# Nanobody variants against the KH-like domain of Der

A lone tryptophan sat among the mostly helical residues of the binding site on the target, the KH-like domain of the GTPase Der from Nitrobacter winogradskyi. All structures here were modeled, and every effect on binding was a prediction drawn from them, not a measurement.

Target sequence: RRVATALLNRWFQQAVAASPPPAVSGRRLKLNYATQTKARPPSFVVFCSRADAVPESYLRYLVNSLRETFDLAGTPIRITLREKA

Starting nanobody: QLQLQESGPGLVKPSETLSLTCTVSGGSIDSFLDRWGWIRQPPGKGLEWIGHINIAGAKKYNPSLENRVTISVDTSKNQFSLKLSSVTAADTAVYYCAREQRGPSGRFGVLVRGQGTLVTVSS

Predicted starting complex, target first:
Amino acid sequence: RRVATALLNRWFQQAVAASPPPAVSGRRLKLNYATQTKARPPSFVVFCSRADAVPESYLRYLVNSLRETFDLAGTPIRITLREKA
Amino acid sequence: QLQLQESGPGLVKPSETLSLTCTVSGGSIDSFLDRWGWIRQPPGKGLEWIGHINIAGAKKYNPSLENRVTISVDTSKNQFSLKLSSVTAADTAVYYCAREQRGPSGRFGVLVRGQGTLVTVSS
């Protein structure tokens, strides 16, 4: 299944706003936007300021929210983090 | 103060389709955290959850009703709806629309409920 980019990013911005990632070394992580790269399996890229600083628990939060919002239950979902230049 | 108001026919003939609309005021249907749902209470009985939908079109229905239920949302009208097909006298109830979100238990619970509308299924 492919999710429209505009709808995906409306979800993404709301999900981040509802539960912001924890600060790392006193600085906020910025999660900029998301894209879907593949439909089968649903695969997504999240662009952020520091990919290595995103906690595993936060990625789990995003995967769970994504799966629930777009009715992807029982579907393996891949999220890859990329740093913005 | 988001408010919900049910509207639709109060009397439906057996075998026909019950159709209700919920109008949302004092807020918008725009949060992905929300589920927009329907609940009913038959006379003298407890509340029965019918189902819900989110703004992305993800639906969940009570398994006992799912073959007869369609819930839809129209964000441009700030409304969502229920259709329940092939009704019988057992479907006579007060029908409530509801805004749902996950509570601390991780299950959806009702944040806001409409006042309810009685629908009678009778010849």

Numbering ran sequentially along each chain, without an antibody scheme. At the start, the nanobody's CDR1 reached target Trp11 and its neighbors, CDR2 lay along target Thr69, Phe70 and Asp71, and arginines from CDR1 and CDR3 paired with target Glu68. Each design was compared with the parent sequence, meaning the best one up to that point, and every swap was in the binder.

1. Leu33 to Ile in CDR1 was combined with Gly103 to Arg in CDR3; neither original residue had a steady target contact. The design was predicted to bind far more weakly, and both swaps were dropped. No reliable pose emerged, so contacts could not explain the loss or assign it to either swap.

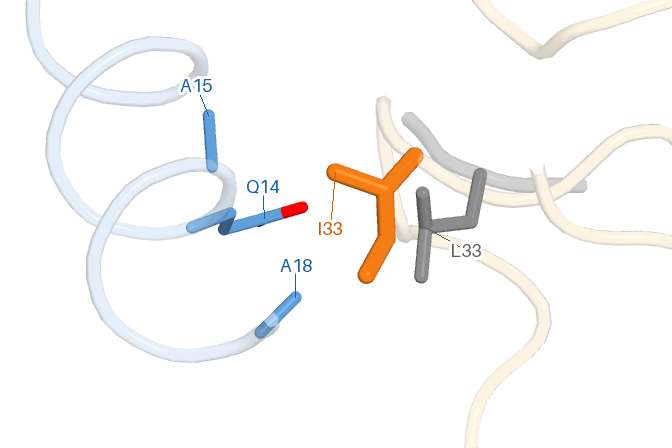
Leu33 to Ile, with the old side chain in gray, the new one in orange, and target Gln14, Ala15 and Ala18 in blue. Dashes in these pictures mark polar contacts in a single prediction; the text counts only contacts that most of the models share.

2. Arg35 to Ala changed a CDR1 residue that formed a salt bridge with target Glu68 and a hydrogen bond to its backbone. This was predicted to diminish binding, so Arg35 stayed. Ala35 made no lasting contact, and new interactions elsewhere, including a salt bridge from binder Lys60 to Glu68, apparently did not compensate.

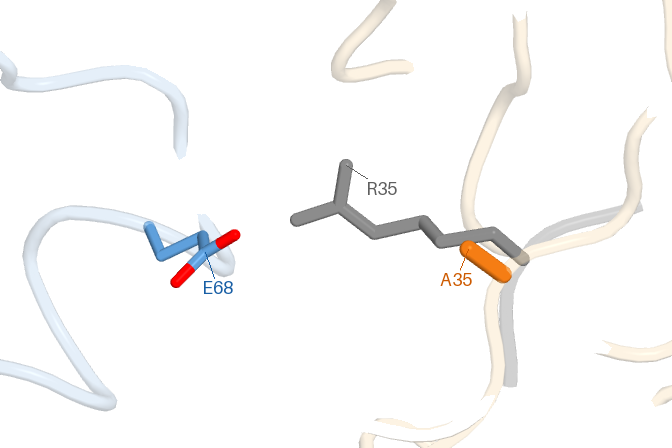
Arg35 to Ala, beside target Glu68.

3. Phe32 to Ile came with Ala58 to Arg. In CDR1, Phe32 had rested against target Leu7, Arg10, Trp11, Gln14 and Thr69, with its backbone hydrogen-bonded to Gln14; in CDR2, Ala58 had touched target Asp71. The pair was expected, with some doubt, to give a weaker binder and was not kept. Ile32 held much the same patch, while Arg58 formed a salt bridge with Asp71 and a hydrogen bond to the target's Glu68 backbone. Binder Arg35 lost its own bond to that backbone, so the arginines may have competed.

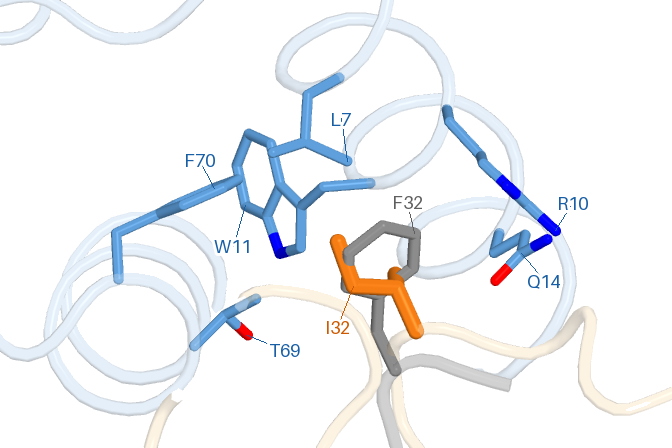
Phe32 to Ile, with target Leu7, Arg10, Trp11, Gln14, Thr69 and Phe70.

4. Phe32 to Gln and Ile55 to Gln replaced the ring on the target's Trp11 patch and a CDR2 residue that only grazed target Arg10. Predicted binding was about the same, and the parent sequence stood. The pose shifted, however: Gln32 moved to target Ser65 and Glu68, Gln55 hydrogen-bonded with target Gln14 and Thr69, and binder Ala56 met Trp11. This rearrangement may have offset the loss of the ring.

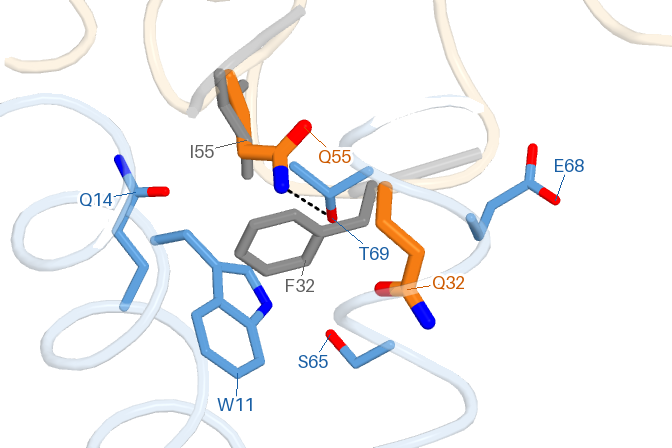
Phe32 to Gln and Ile55 to Gln, with the old binder laid onto the new pose near target Trp11, Gln14, Ser65, Glu68 and Thr69.

5. Phe32 to Glu, alone, exchanged the ring lying against target Leu7 and Trp11 for an acid. The result was expected to be a much weaker binder and was set aside. It had no dependable pose to inspect, though the cost of burying a charge on a largely nonpolar patch was a plausible cause.

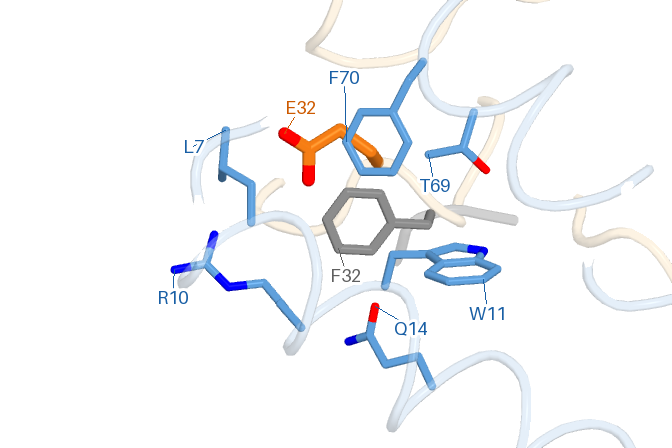
Phe32 to Glu, with target Leu7, Arg10, Trp11, Gln14, Thr69 and Phe70.

6. Phe32 to Asp and Ala58 to Tyr altered the residues facing the target's Trp11 patch and Asp71, respectively. Together they were predicted to diminish binding sharply, and neither was retained. The complex could not be modeled with confidence. A second acid at position 32 fitted the explanation for design 5, although Tyr58 may have contributed.

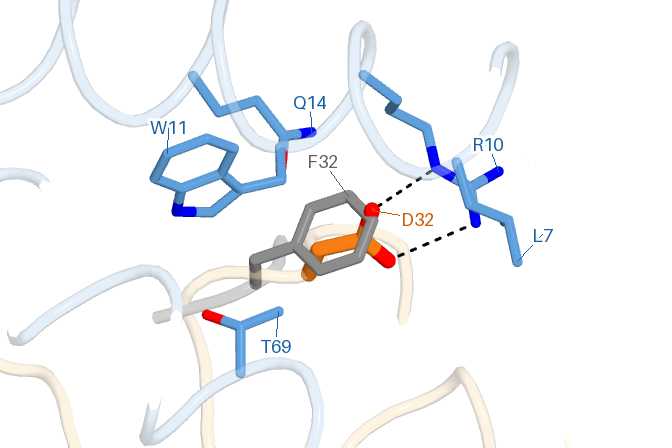
Phe32 to Asp, with target Leu7, Arg10, Trp11, Gln14 and Thr69.

7. Phe32 to Ile, on the Trp11 patch, was paired with Ala56 to Val in CDR2, where alanine had touched target Thr69 and Phe70. The design was predicted to bind about as tightly as the parent sequence, which remained in place. Ile32 gave up target Arg10 and gained Phe70, while Val56 additionally reached target Leu7. An aromatic ring thus seemed dispensable at position 32, at least alongside Val56.

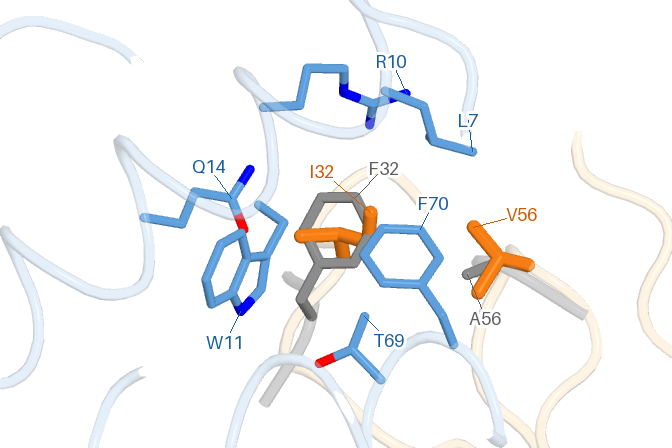
Phe32 to Ile and Ala56 to Val, with target Leu7, Arg10, Trp11, Gln14, Thr69 and Phe70.

8. Arg35 to Phe put a ring in place of the salt bridge and hydrogen bond to target Glu68. Expected binding hardly moved, and the swap was not adopted. Phe35 leaned against Glu68, with some reshuffling of other CDR1 contacts. Set beside the alanine in design 2, this suggested that reaching Glu68 mattered more than carrying a positive charge.

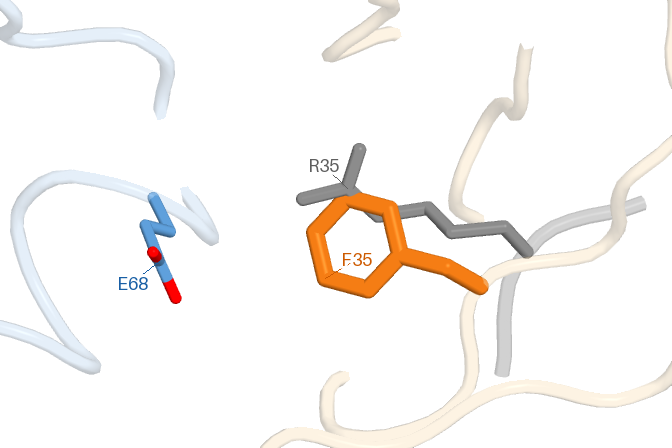
Arg35 to Phe, beside target Glu68.

9. Leu111 to Asp changed a CDR3 residue with no persistent target contact. The design was predicted to bind more weakly, so leucine stayed. Asp111 did not engage the target either, but several contacts changed elsewhere, and binder Arg35 lost its hydrogen bond to the target's Glu68 backbone. The effect was presumably indirect, perhaps through the shape of CDR3.

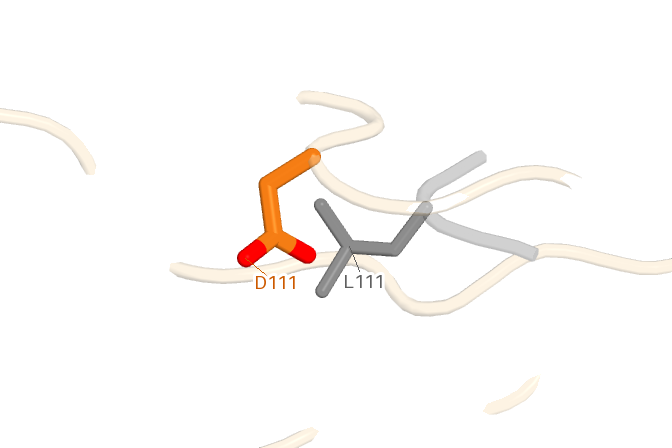
Leu111 to Asp, with no target residue close enough to be drawn.

10. Ser31 to Gly removed a CDR1 side chain that only brushed target Gln14. The prediction leaned toward diminished binding, without certainty, and serine was kept. Gly31 remained just as marginal, while binder Phe32 stopped packing against Gln14. Glycine may have loosened the loop.

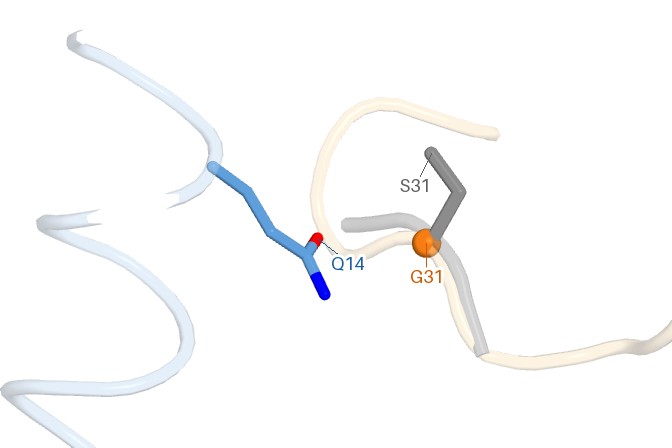
Ser31 to Gly, beside target Gln14.

11. Ala58 to Ser accompanied Arg102 to Leu. Ala58 had lain against target Asp71, and Arg102 in CDR3 had formed a salt bridge with target Glu68. The combination was predicted to boost binding and became the parent sequence. Ser58 lightly touched target Glu68, Thr69 and Asp71, Leu102 packed against Glu68, and binder Lys60 took up a salt bridge with that glutamate. Adding packing while preserving charge pairing may have helped, but neither swap was tested alone.

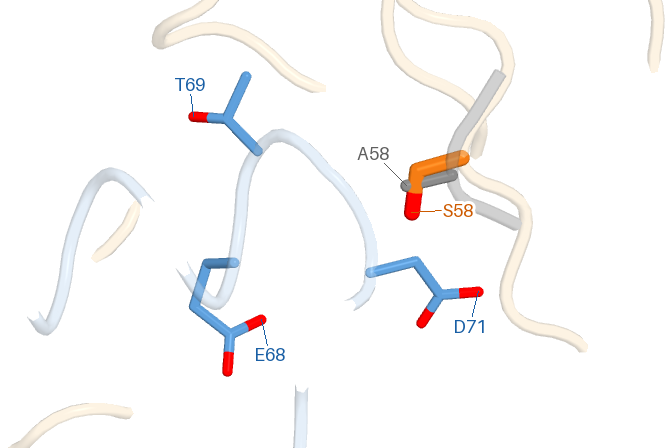
Ala58 to Ser, with target Glu68, Thr69 and Asp71.

12. Ala56 to Phe was made with Phe108 to Lys. In the new parent sequence, Ala56 contacted target Phe70, and Phe108 in CDR3 skimmed target Glu68. A far weaker binder was expected, and the pair was discarded. Without a trustworthy pose, crowding at position 56 and lost nonpolar support for CDR3 both remained possible causes.

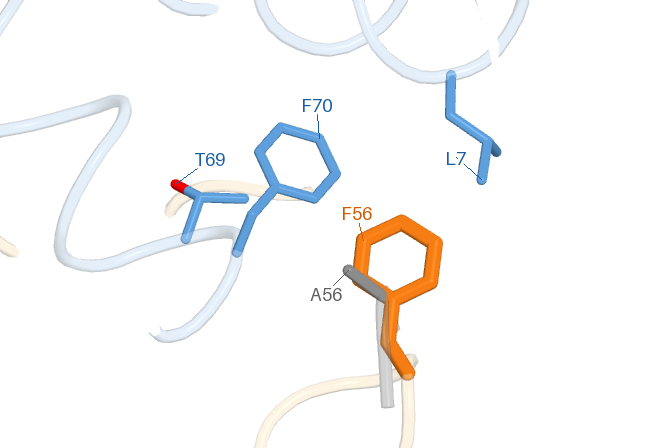
Ala56 to Phe, with target Leu7, Thr69 and Phe70.

13. Phe32 to Trp and Ala56 to Met enlarged two side chains, the first on target Leu7, Arg10, Trp11 and Thr69, the second on target Phe70. This design was predicted to bind much more weakly, leaving the parent sequence unchanged. Modeling gave no convincing placement. The combined bulk may have exceeded the available room.

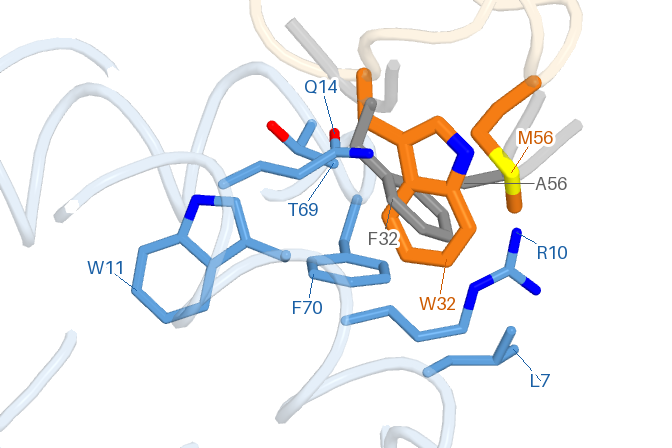
Phe32 to Trp and Ala56 to Met, with target Leu7, Arg10, Trp11, Gln14, Thr69 and Phe70.

14. Phe32 to Leu and Ala56 to Leu changed the same residues, on the target's Trp11 patch and Phe70. The design was expected to be a far stronger binder, and both swaps were carried forward. Leu32 preserved the ring's contacts, while Leu56 spanned target Leu7, Thr69 and Phe70. Binder Leu33 also gained target Gln14, and binder Leu102 gained target Asn64. Two medium nonpolar side chains probably fitted this surface better than one large and one tiny, though their separate shares were unknown.

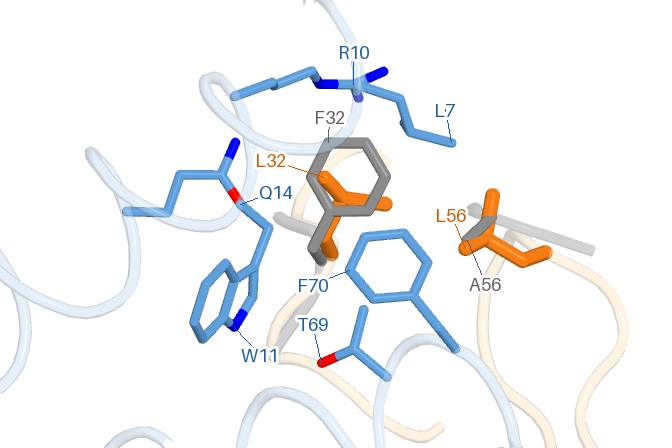
Phe32 to Leu and Ala56 to Leu, with target Leu7, Arg10, Trp11, Gln14, Thr69 and Phe70.

15. Leu33 to Ile was made alone, at a residue that by then rested on target Gln14 and Ala15. It was predicted to boost binding slightly and entered the parent sequence. Ile33 kept the same partners and some packing was lost elsewhere, so the contacts did not explain the gain. The result cast suspicion on Gly103 to Arg in design 1, although the surrounding sequence had since changed.

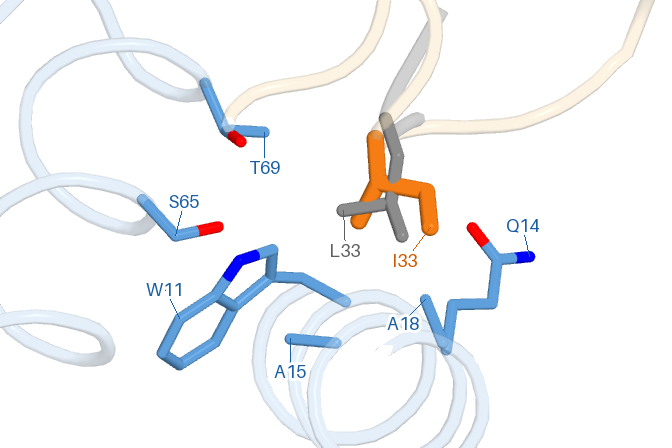
Leu33 to Ile, with target Trp11, Gln14, Ala15, Ala18, Ser65 and Thr69.

16. Asp30 to Gln was joined by Leu102 to Tyr. Asp30 in CDR1 had held target Arg10 through a salt bridge and a backbone hydrogen bond, and Leu102 had touched target Asn64 and Ser65. Predicted binding was essentially unchanged, and the parent sequence was retained. Gln30 kept only the backbone bond. Tyr102 additionally covered target Tyr61 and Glu68, and binder Pro104 met target Ser19 and Tyr61. The wider packing may have balanced the missing salt bridge.

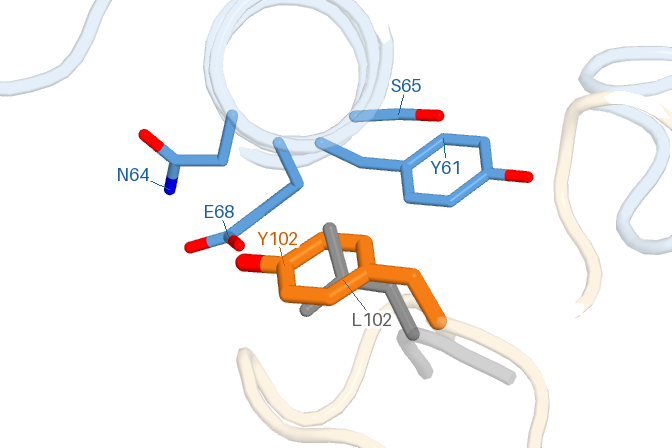
Leu102 to Tyr, with target Tyr61, Asn64, Ser65 and Glu68.

Design 15 ranked best overall, carrying Phe32 to Leu, Leu33 to Ile, Ala56 to Leu, Ala58 to Ser and Arg102 to Leu. Its interface was modeled with confidence, and it was predicted to bind far more tightly than the starting nanobody.

Final sequence: QLQLQESGPGLVKPSETLSLTCTVSGGSIDSLIDRWGWIRQPPGKGLEWIGHINILGSKKYNPSLENRVTISVDTSKNQFSLKLSSVTAADTAVYYCAREQLGPSGRFGVLVRGQGTLVTVSS

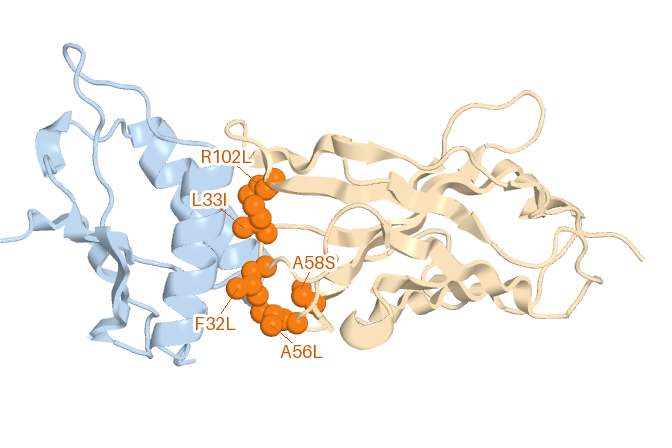
The whole final complex, with the target in pale blue, the binder in pale orange, and side chains that differ from the start as orange spheres.

The predictions chiefly favored medium, nonpolar side chains at binder positions 32 and 56. Leucine at both did best, with Leu32 on target Leu7, Arg10 and Trp11, and Leu56 on target Thr69 and Phe70. Beside them, isoleucine at position 33 had a small edge against target Gln14 and Ala15. Hydrogen bonds framed this patch, running from the binder backbone at positions 30 and 32 to target Arg10 and Gln14, and from binder Asn54, which was never varied, to the backbone of target Thr69.

Around target Glu68, the predictions favored a side chain at position 35 large enough to reach it, whether arginine or phenylalanine. In the best design, binder Lys60 and Phe108 also met that glutamate, while Ser58 and Leu102, favored as a pair, lay against target Asp71 and against target Asn64 and Ser65, respectively.

The predictions argued against an acid at position 32 or 111, alanine at 35 and, less certainly, glycine at 31. They also disfavored Trp32 with Met56, Phe56 with Lys108, and the designs carrying Arg103, Tyr58 or, tentatively, Arg58, although none of those swaps was assessed on its own.